# Side-chain substitutions in a minibinder against an Arm DNA-binding domain

The surface covered by the binder was largely helical, a mix of hydrophobic side chains, polar groups and glutamates, with loops at its edges. It belonged to an Arm DNA-binding domain-containing protein from Pseudomonadota, and the sequence used may represent just one domain of that protein.

Target sequence: MLTNLALKALKPEPKPYKKSDGGGLFILVEANGSKLWRFTYRHKGKQKLLSGGRFPQVSLVEARAWREMMKHQLALGLDPSEERRKEAEATSVGEGSSFEDVAREWLEARMLS

The binder was a 69-residue design with three helices.

Starting binder sequence: SEEAEEQRQMIAAFFPQGRSYLRLARRHPDKAGDIAAFLREQHEELRRVVRDPRADEFYERVMRLLAAQ

Modelled complex:
């Protein structure tokens, strides 16, 4: 299980490495120092991977909530990768929008302004 | 303060799920009940840490939109 202290203390190494938070969620630390949220899962026998944004812009709590949403979609029999693709096609806004961007926009518009 | 930052992070974690899941429910109307249950559960988790009337109003609006499906 990751903590905010552990995440802040992660340092880049010559080769990318990852640290798990369980349930398919992990942080990928790239050689350039970027800390990227990832979610891995199996669906119909295939291993799949989703990008969840950057730490610390996407907090540990936010990444864990995202994992729960993806797991819930899987429990409904849906493929989160396919649902993300369908969402992008329906909006004609490509995949530039993430749950992180939408969350921050709503919070700033409704809670902080 | 540390409490204010924790509250902000919790709000940020749970608010955007409603919008995304409304769209999911539109694609999968047969799952709207399960989606509503999940969002209600997430709202209850948020309320254990944060009491914010605007968060309550947001989730109530999401629930009304899901019921209108």
């Amino acid at each position: 299980m990751l903590t905010n202290l552990a995440l802040k203390a992660l340092k880049p190494e010559p080769k990318p490495y990852k640290k798990s938070d369980g349930g398919g969620l992990f942080i990928l630390v790239e050689a350039n120092g970027s800390k990227l949220w990832r979610f891995t899962y199996r669906h119909k026998g295939k291993q799949k991977l989703l990008s969840g944004g950057r730490f610390p812009q996407v907090s540990l709590v936010e990444a864990r909530a995202w994992r729960e949403m993806m797991k819930h979609q899987l429990a409904l029999g849906l493929d989160p990768s396919e649902e993300r693709r369908k969402e992008a096609e329906a909006t004609s806004v490509g995949e530039g929008s993430s749950f992180e961007d939408v969350a921050r926009e709503w919070l700033e518009a409704r809670m902080l302004s | 303060s540390e409490e204010a930052e924790e509250q902000r992070q919790m709000i940020a974690a749970f608010f955007p799920q409603g919008r995304s899941y409304l769209r999911l429910a539109r694609r999968h109307p047969d799952k709207a009940g399960d989606i509503a249950a999940f969002l209600r559960e997430q709202h209850e988790e948020l309320r254990r840490v944060v009491r914010d009337p605007r968060a309550d109003e947001f989730y109530e609006r999401v629930m009304r939109l899901l019921a209108a499906q």

All structures and binding effects described here were computed, and none was measured. Each mutant was made from, and compared with, the best design up to that point, called the template.

## R27L

The R27L mutant was predicted to engage the target far less strongly than the template did. Arg27, in the binder's first helix, had formed a salt bridge with target Glu83, hydrogen-bonded to its backbone and rested against Lys86 and Glu87. Leucine kept only the Lys86 contact. It has neither a charge nor a side-chain hydrogen-bond donor, which probably made it a poor partner for this acidic patch.

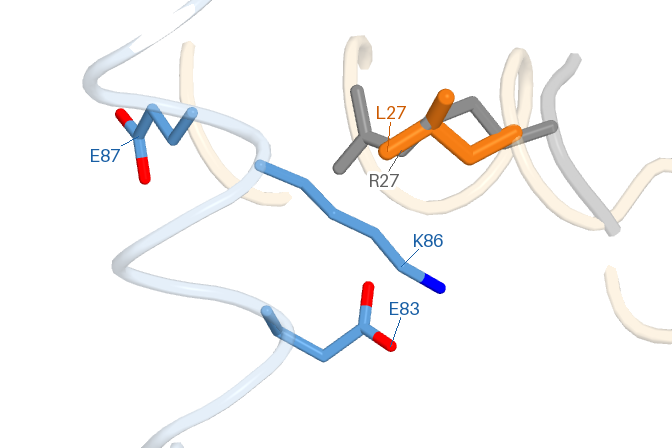
R27L beside target Glu83, Lys86 and Glu87, with the old side chain gray, the new one orange and the target's residues blue, as in all the close-ups. Here and below, any dashes link polar atoms that lie close in one sampled model; the description keeps to bonds found in a majority of the models.

## A13L

The computed binding call for A13L was a loss. Ala13, in the first helix, had sat against target Val61 and Glu62. Leucine touched Val61 and Ala65 instead, while binder Gln9 lost target Ser59 and binder Leu24 lost target Gln73. The larger side chain may have disturbed the way the helix lay on the surface.

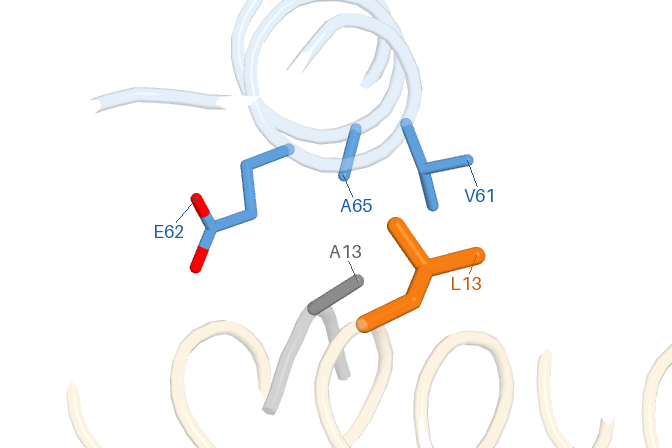
A13L with target Val61, Glu62 and Ala65.

## K31V and F58R

Predicted affinity fell sharply following K31V and F58R. Lys31, in the second helix, had lain across target Leu76 and Leu78, whereas the shorter valine reached only Leu76. In the third helix, replacing Phe58 with arginine exchanged a contact with target Trp106 for one with Phe99. The binder moved and gained salt bridges elsewhere, but these evidently did not compensate. Either substitution could have caused the loss.

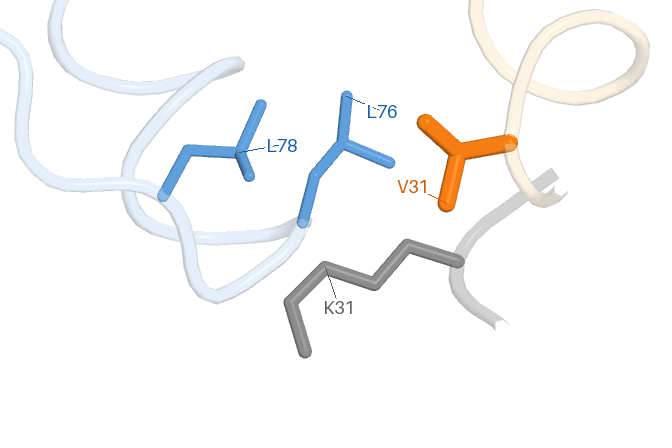
K31V with target Leu76 and Leu78.

## A4E

According to the prediction, the A4E mutant bound better than the template. Neither alanine nor glutamate made a lasting target contact from this position early in the first helix. The binder settled differently, bringing its Gln9 against target Val61 and its Leu65 against Phe99, while giving up other contacts. Glutamate near a helix's amino terminus can stabilize the helix, but the contacts themselves did not explain the gain. A4E was carried forward.

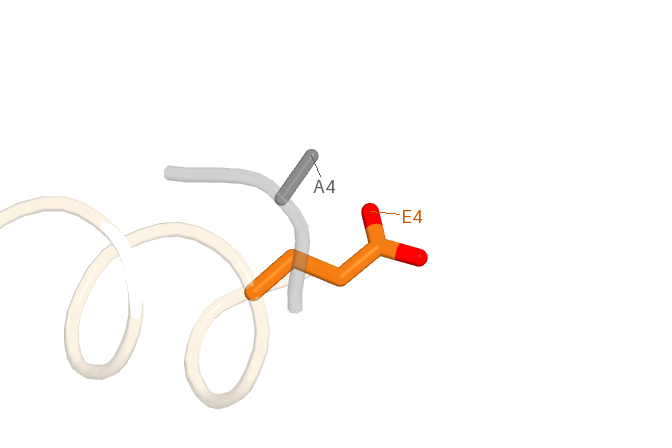
A4E, with no target residue close enough to be drawn.

## R61L

The R61L mutant was expected to hold the target less strongly than the new template did. Arg61, in the third helix, had only grazed target Val102, and leucine found no consistent partner. Elsewhere, binder Arg27 lost its salt bridge to target Glu87, so the cost may have been indirect.

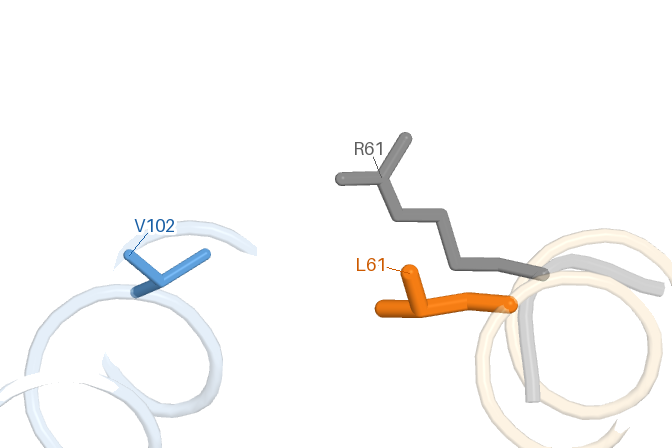
R61L near target Val102.

## Y21R and I35K

For Y21R with I35K, the predicted result was a large loss of binding. Tyr21, in the first helix, had rested against target Met69 and His72, hydrogen-bonding to the Met69 backbone and to His72. Ile35, in the second helix, had lightly touched His72 and Leu76. The mutant could not be placed reliably on the target, so its contacts were unknown. Putting positive charges against a partly hydrophobic surface was a plausible cause, though the two effects could not be separated.

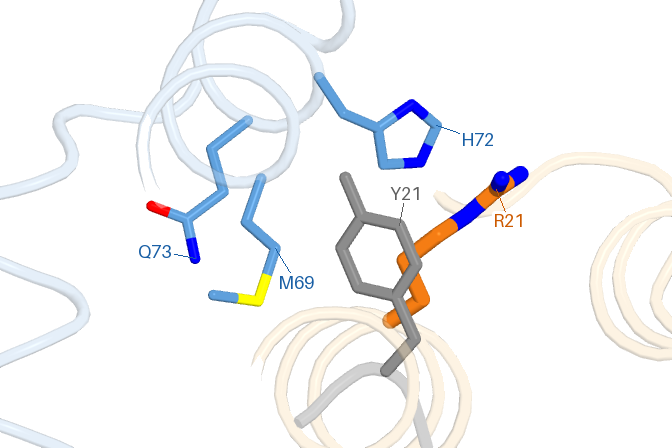
Y21R with target Met69, His72 and Gln73.

## A12R

Modelled affinity increased following A12R. Arginine at this first-helix position, like the alanine before it, only brushed target Glu62. As the binder repositioned, its Arg19 met target Phe99 and its Tyr21 regained Gln73, while its Leu65 left Phe99. A positive charge near a glutamate was chemically reasonable, but no salt bridge from Arg12 accounted for the gain. A12R joined A4E in the template.

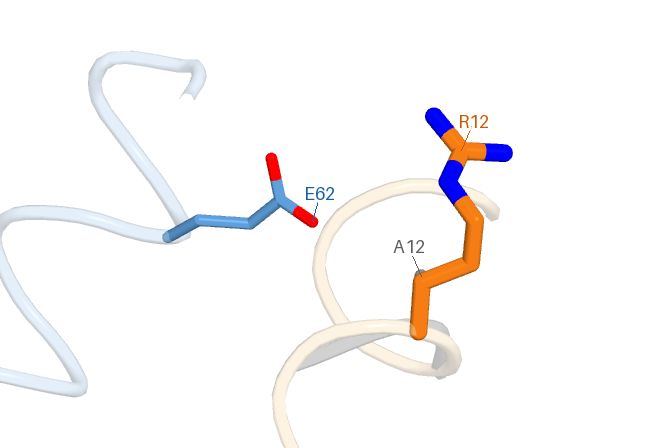
A12R near target Glu62.

## R23T and H28I

The prediction had the mutant carrying R23T and H28I binding far worse than the template. Arg23, in the first helix, had formed a salt bridge with target Glu87, which the short threonine did not replace. His28, in the following loop, had contacted target Leu78 and hydrogen-bonded to Glu83, whereas isoleucine merely skimmed Leu78. The binder moved, and its Arg27 lost the Glu83 backbone hydrogen bond and came near the like-charged target Lys86. Together, the substitutions appeared to unravel the polar network on the acidic patch.

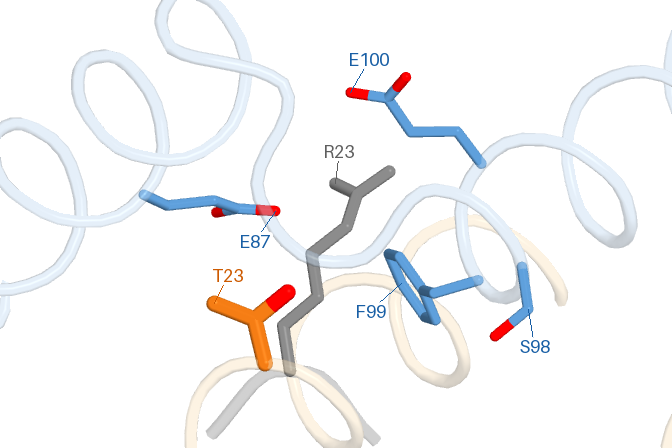
R23T with target Glu87, Ser98, Phe99 and Glu100.

## H28F

The H28F mutant was predicted to engage the target much more weakly than the template did. No dependable bound arrangement emerged, leaving the phenylalanine's contacts unknown. Phenylalanine is aromatic, like histidine, but is larger and cannot donate a side-chain hydrogen bond to target Glu83. This single substitution suggested that a ring alone was insufficient here.

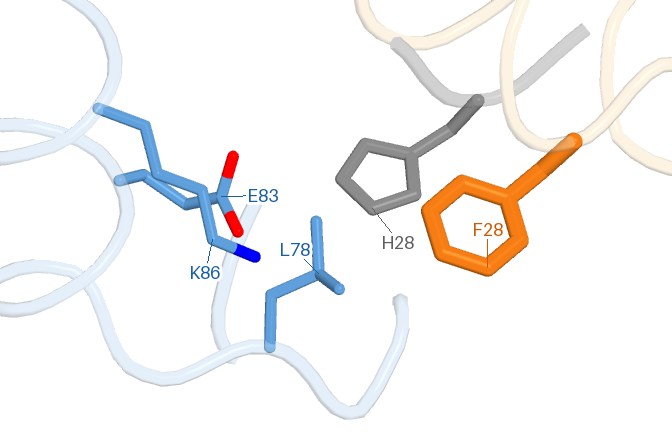
H28F with target Leu78, Glu83 and Lys86.

## R19Y and R61F

The computed call for R19Y with R61F was a large loss. Arg19, in the first helix, had touched target Phe99 and formed a salt bridge with Glu100. Tyrosine lay against Glu100 and Ala103 without that charge pairing. Phe61 reached target Trp106, where Arg61 had lacked a regular partner, but the binder shifted and its Arg27 lost the hydrogen bond to the target Glu83 backbone. The added aromatic contacts apparently did not make up for the lost polar ones, though neither substitution was tested alone.

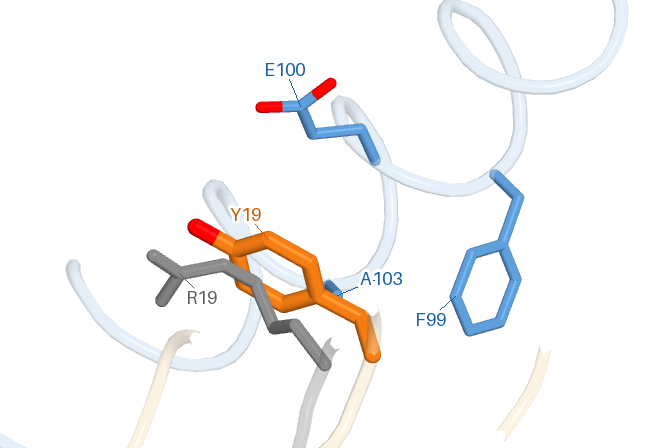
R19Y with target Phe99, Glu100 and Ala103.

## Y21W

Expected affinity dropped steeply following Y21W. Tryptophan still lay against target Met69 and His72, but it lost the Gln73 contact and both of tyrosine's hydrogen bonds. The binder also moved, pulling its Gln9 away from target Ser59 and Val61. The site seemed to depend on the size of the tyrosine ring and the placement of its hydroxyl, which would also fit the earlier result with arginine.

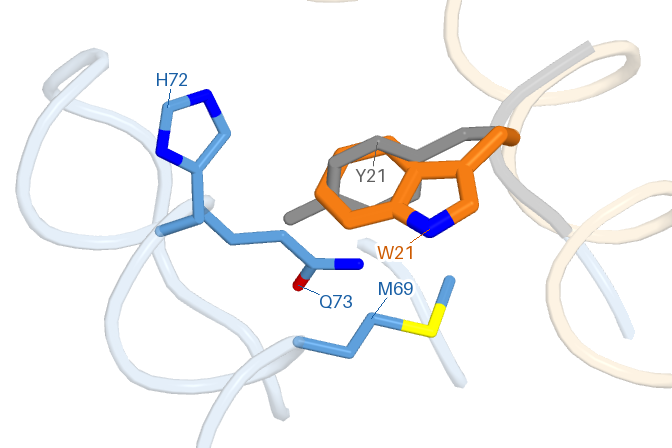
Y21W with target Met69, His72 and Gln73.

## L22V and F58W

According to the prediction, the L22V and F58W mutant bound far worse than the template. Leu22, in the first helix, had contacted target Phe99, and the shorter valine no longer did. Position 58 had no stable target contact in either this template or the mutant. The binder's placement changed, and its Tyr21 no longer rested on target His72 and Gln73. That disturbance may have mattered, but it could not be assigned to one substitution.

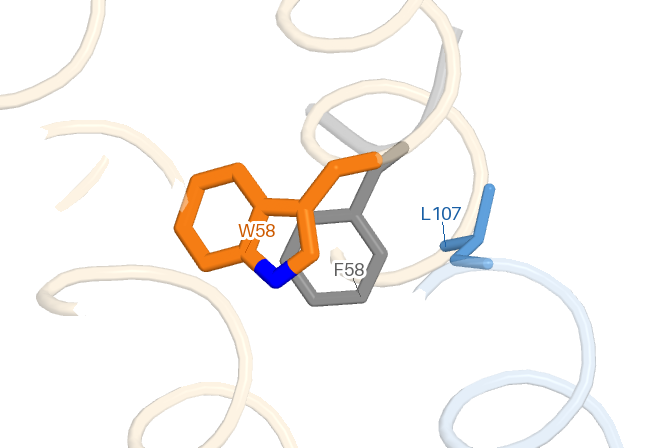
F58W near target Leu107.

## R54G and R61L

With R54G and R61L, the binder was predicted to engage the target about as strongly as the template did. Neither third-helix arginine had held a persistent contact, and Gly54 made none. Leu61 now met target Trp106 and Leu107, a suitable hydrophobic pairing, while the binder shifted and its Arg19 left target Phe99. R61L alone had scored as a predicted loss on an earlier template, so its effect seemed to depend on context. The template was retained.

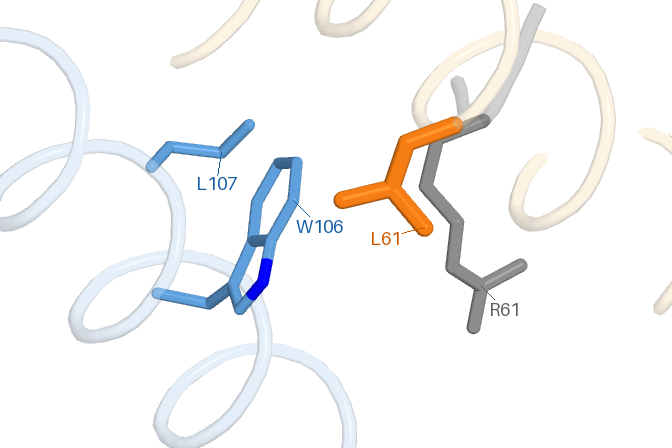
R61L with target Trp106 and Leu107.

## F15I and I35M

The modelled binding call for F15I with I35M was a gain. Position 15, in the first helix, made no sustained target contact before or after. Ile35 had only grazed target His72, whereas methionine settled against Leu76. With a change in the binder's placement, its Ser20 gained target Met69 and its Met10 lost Val61. A flexible, nonpolar methionine plausibly suited the leucine surface, but F15I could also have contributed by altering the binder's own packing. Both substitutions entered the template.

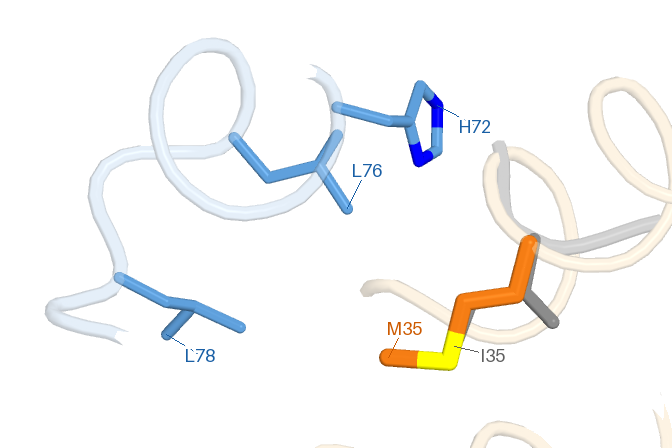
I35M with target His72, Leu76 and Leu78.

## R26K

Predicted affinity was essentially maintained following R26K. Arg26, late in the first helix, had made only glancing contact with target Ser98, and lysine did the same with Ser97. Keeping the positive charge at such a peripheral position probably changed little. The template kept arginine.

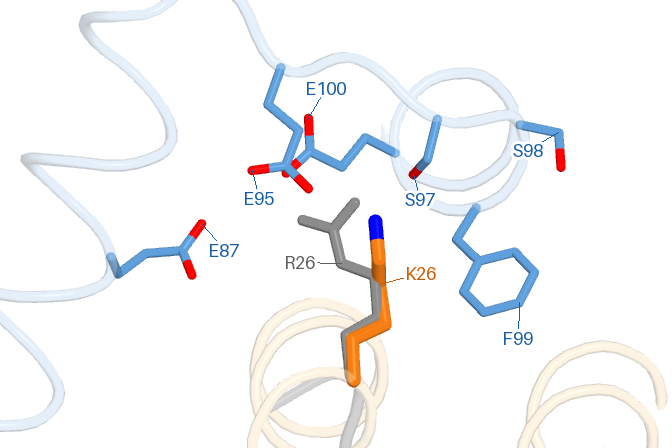
R26K with target Glu87, Glu95, Ser97, Ser98, Phe99 and Glu100.

## R12Q

By the prediction, the R12Q mutant bound about as well as the template. In this template, Arg12 had formed a salt bridge with target Glu62 and a hydrogen bond to the Gln57 backbone. Glutamine lost both and retained only a light touch on Glu62. Those bonds therefore seemed to add little, perhaps because water competes well for charged groups at an interface's edge. Arg12 stayed in the template.

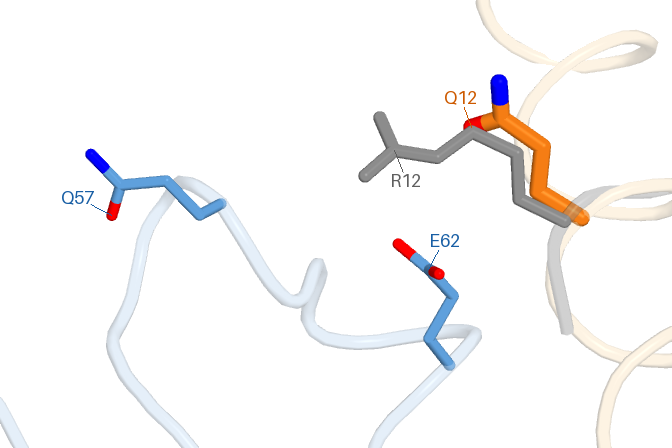
R12Q with target Gln57 and Glu62.

## Q17N and H28D

The mutant with Q17N and H28D was computed to engage the target far less strongly than the template did. Gln17, in the first helix, had hydrogen-bonded to the target Ala65 backbone and touched Met69. The shorter asparagine kept only the Met69 contact. Asp28 lost histidine's contacts and placed a negative charge beside target Glu83, while binder Tyr21 and Arg27 lost their hydrogen bonds to the target backbone. Repulsion probably contributed, although the share due to Q17N remained unknown.

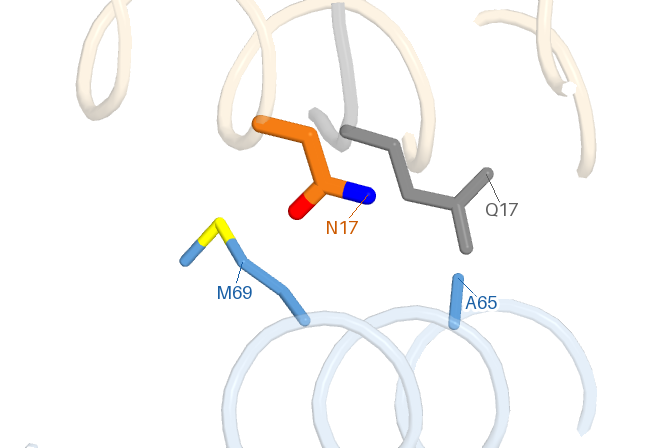
Q17N with target Ala65 and Met69.

## The resulting design

The best design overall carried A4E, A12R, F15I and I35M. It was predicted to bind far better than the starting design, and its interface was modelled with confidence.

Final binder sequence: SEEEEEQRQMIRAFIPQGRSYLRLARRHPDKAGDMAAFLREQHEELRRVVRDPRADEFYERVMRLLAAQ

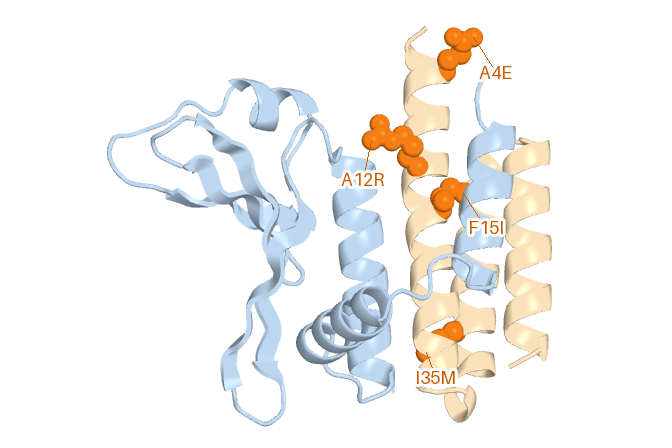
The final complex, with the target pale blue, the binder pale orange and the side chains that differ from the start as orange spheres.

## What the predictions favored for this target

The predictions favored tyrosine at binder position 21, where it could both rest on and hydrogen-bond to target Met69 and His72. At the acidic patch of target Glu83 and Glu87, they favored arginine at position 27 and histidine at position 28, which also covered Leu78. Arg23 and Gln17 added polar contacts, though each was changed only alongside another residue.

Long side chains with nonpolar stretches, Lys31 and Met35, appeared to suit target Leu76, again on evidence from paired substitutions. Binder Leu24 and Phe38 lined the same surface but were never varied. Alanine was preferred to leucine at position 13, while position 12 tolerated glutamine and position 26 lysine. Glutamate was favored at position 4 despite making no steady contact.

The predictions argued against a bulkier ring at position 21, purely hydrophobic replacements at positions 27 and 28, and probably a negative charge facing target Glu83. New hydrophobic contacts near target Trp106 brought no predicted benefit in the combinations tried, so preserving the hydrogen bonds to target Met69, His72 and Glu83 appeared to be the higher priority.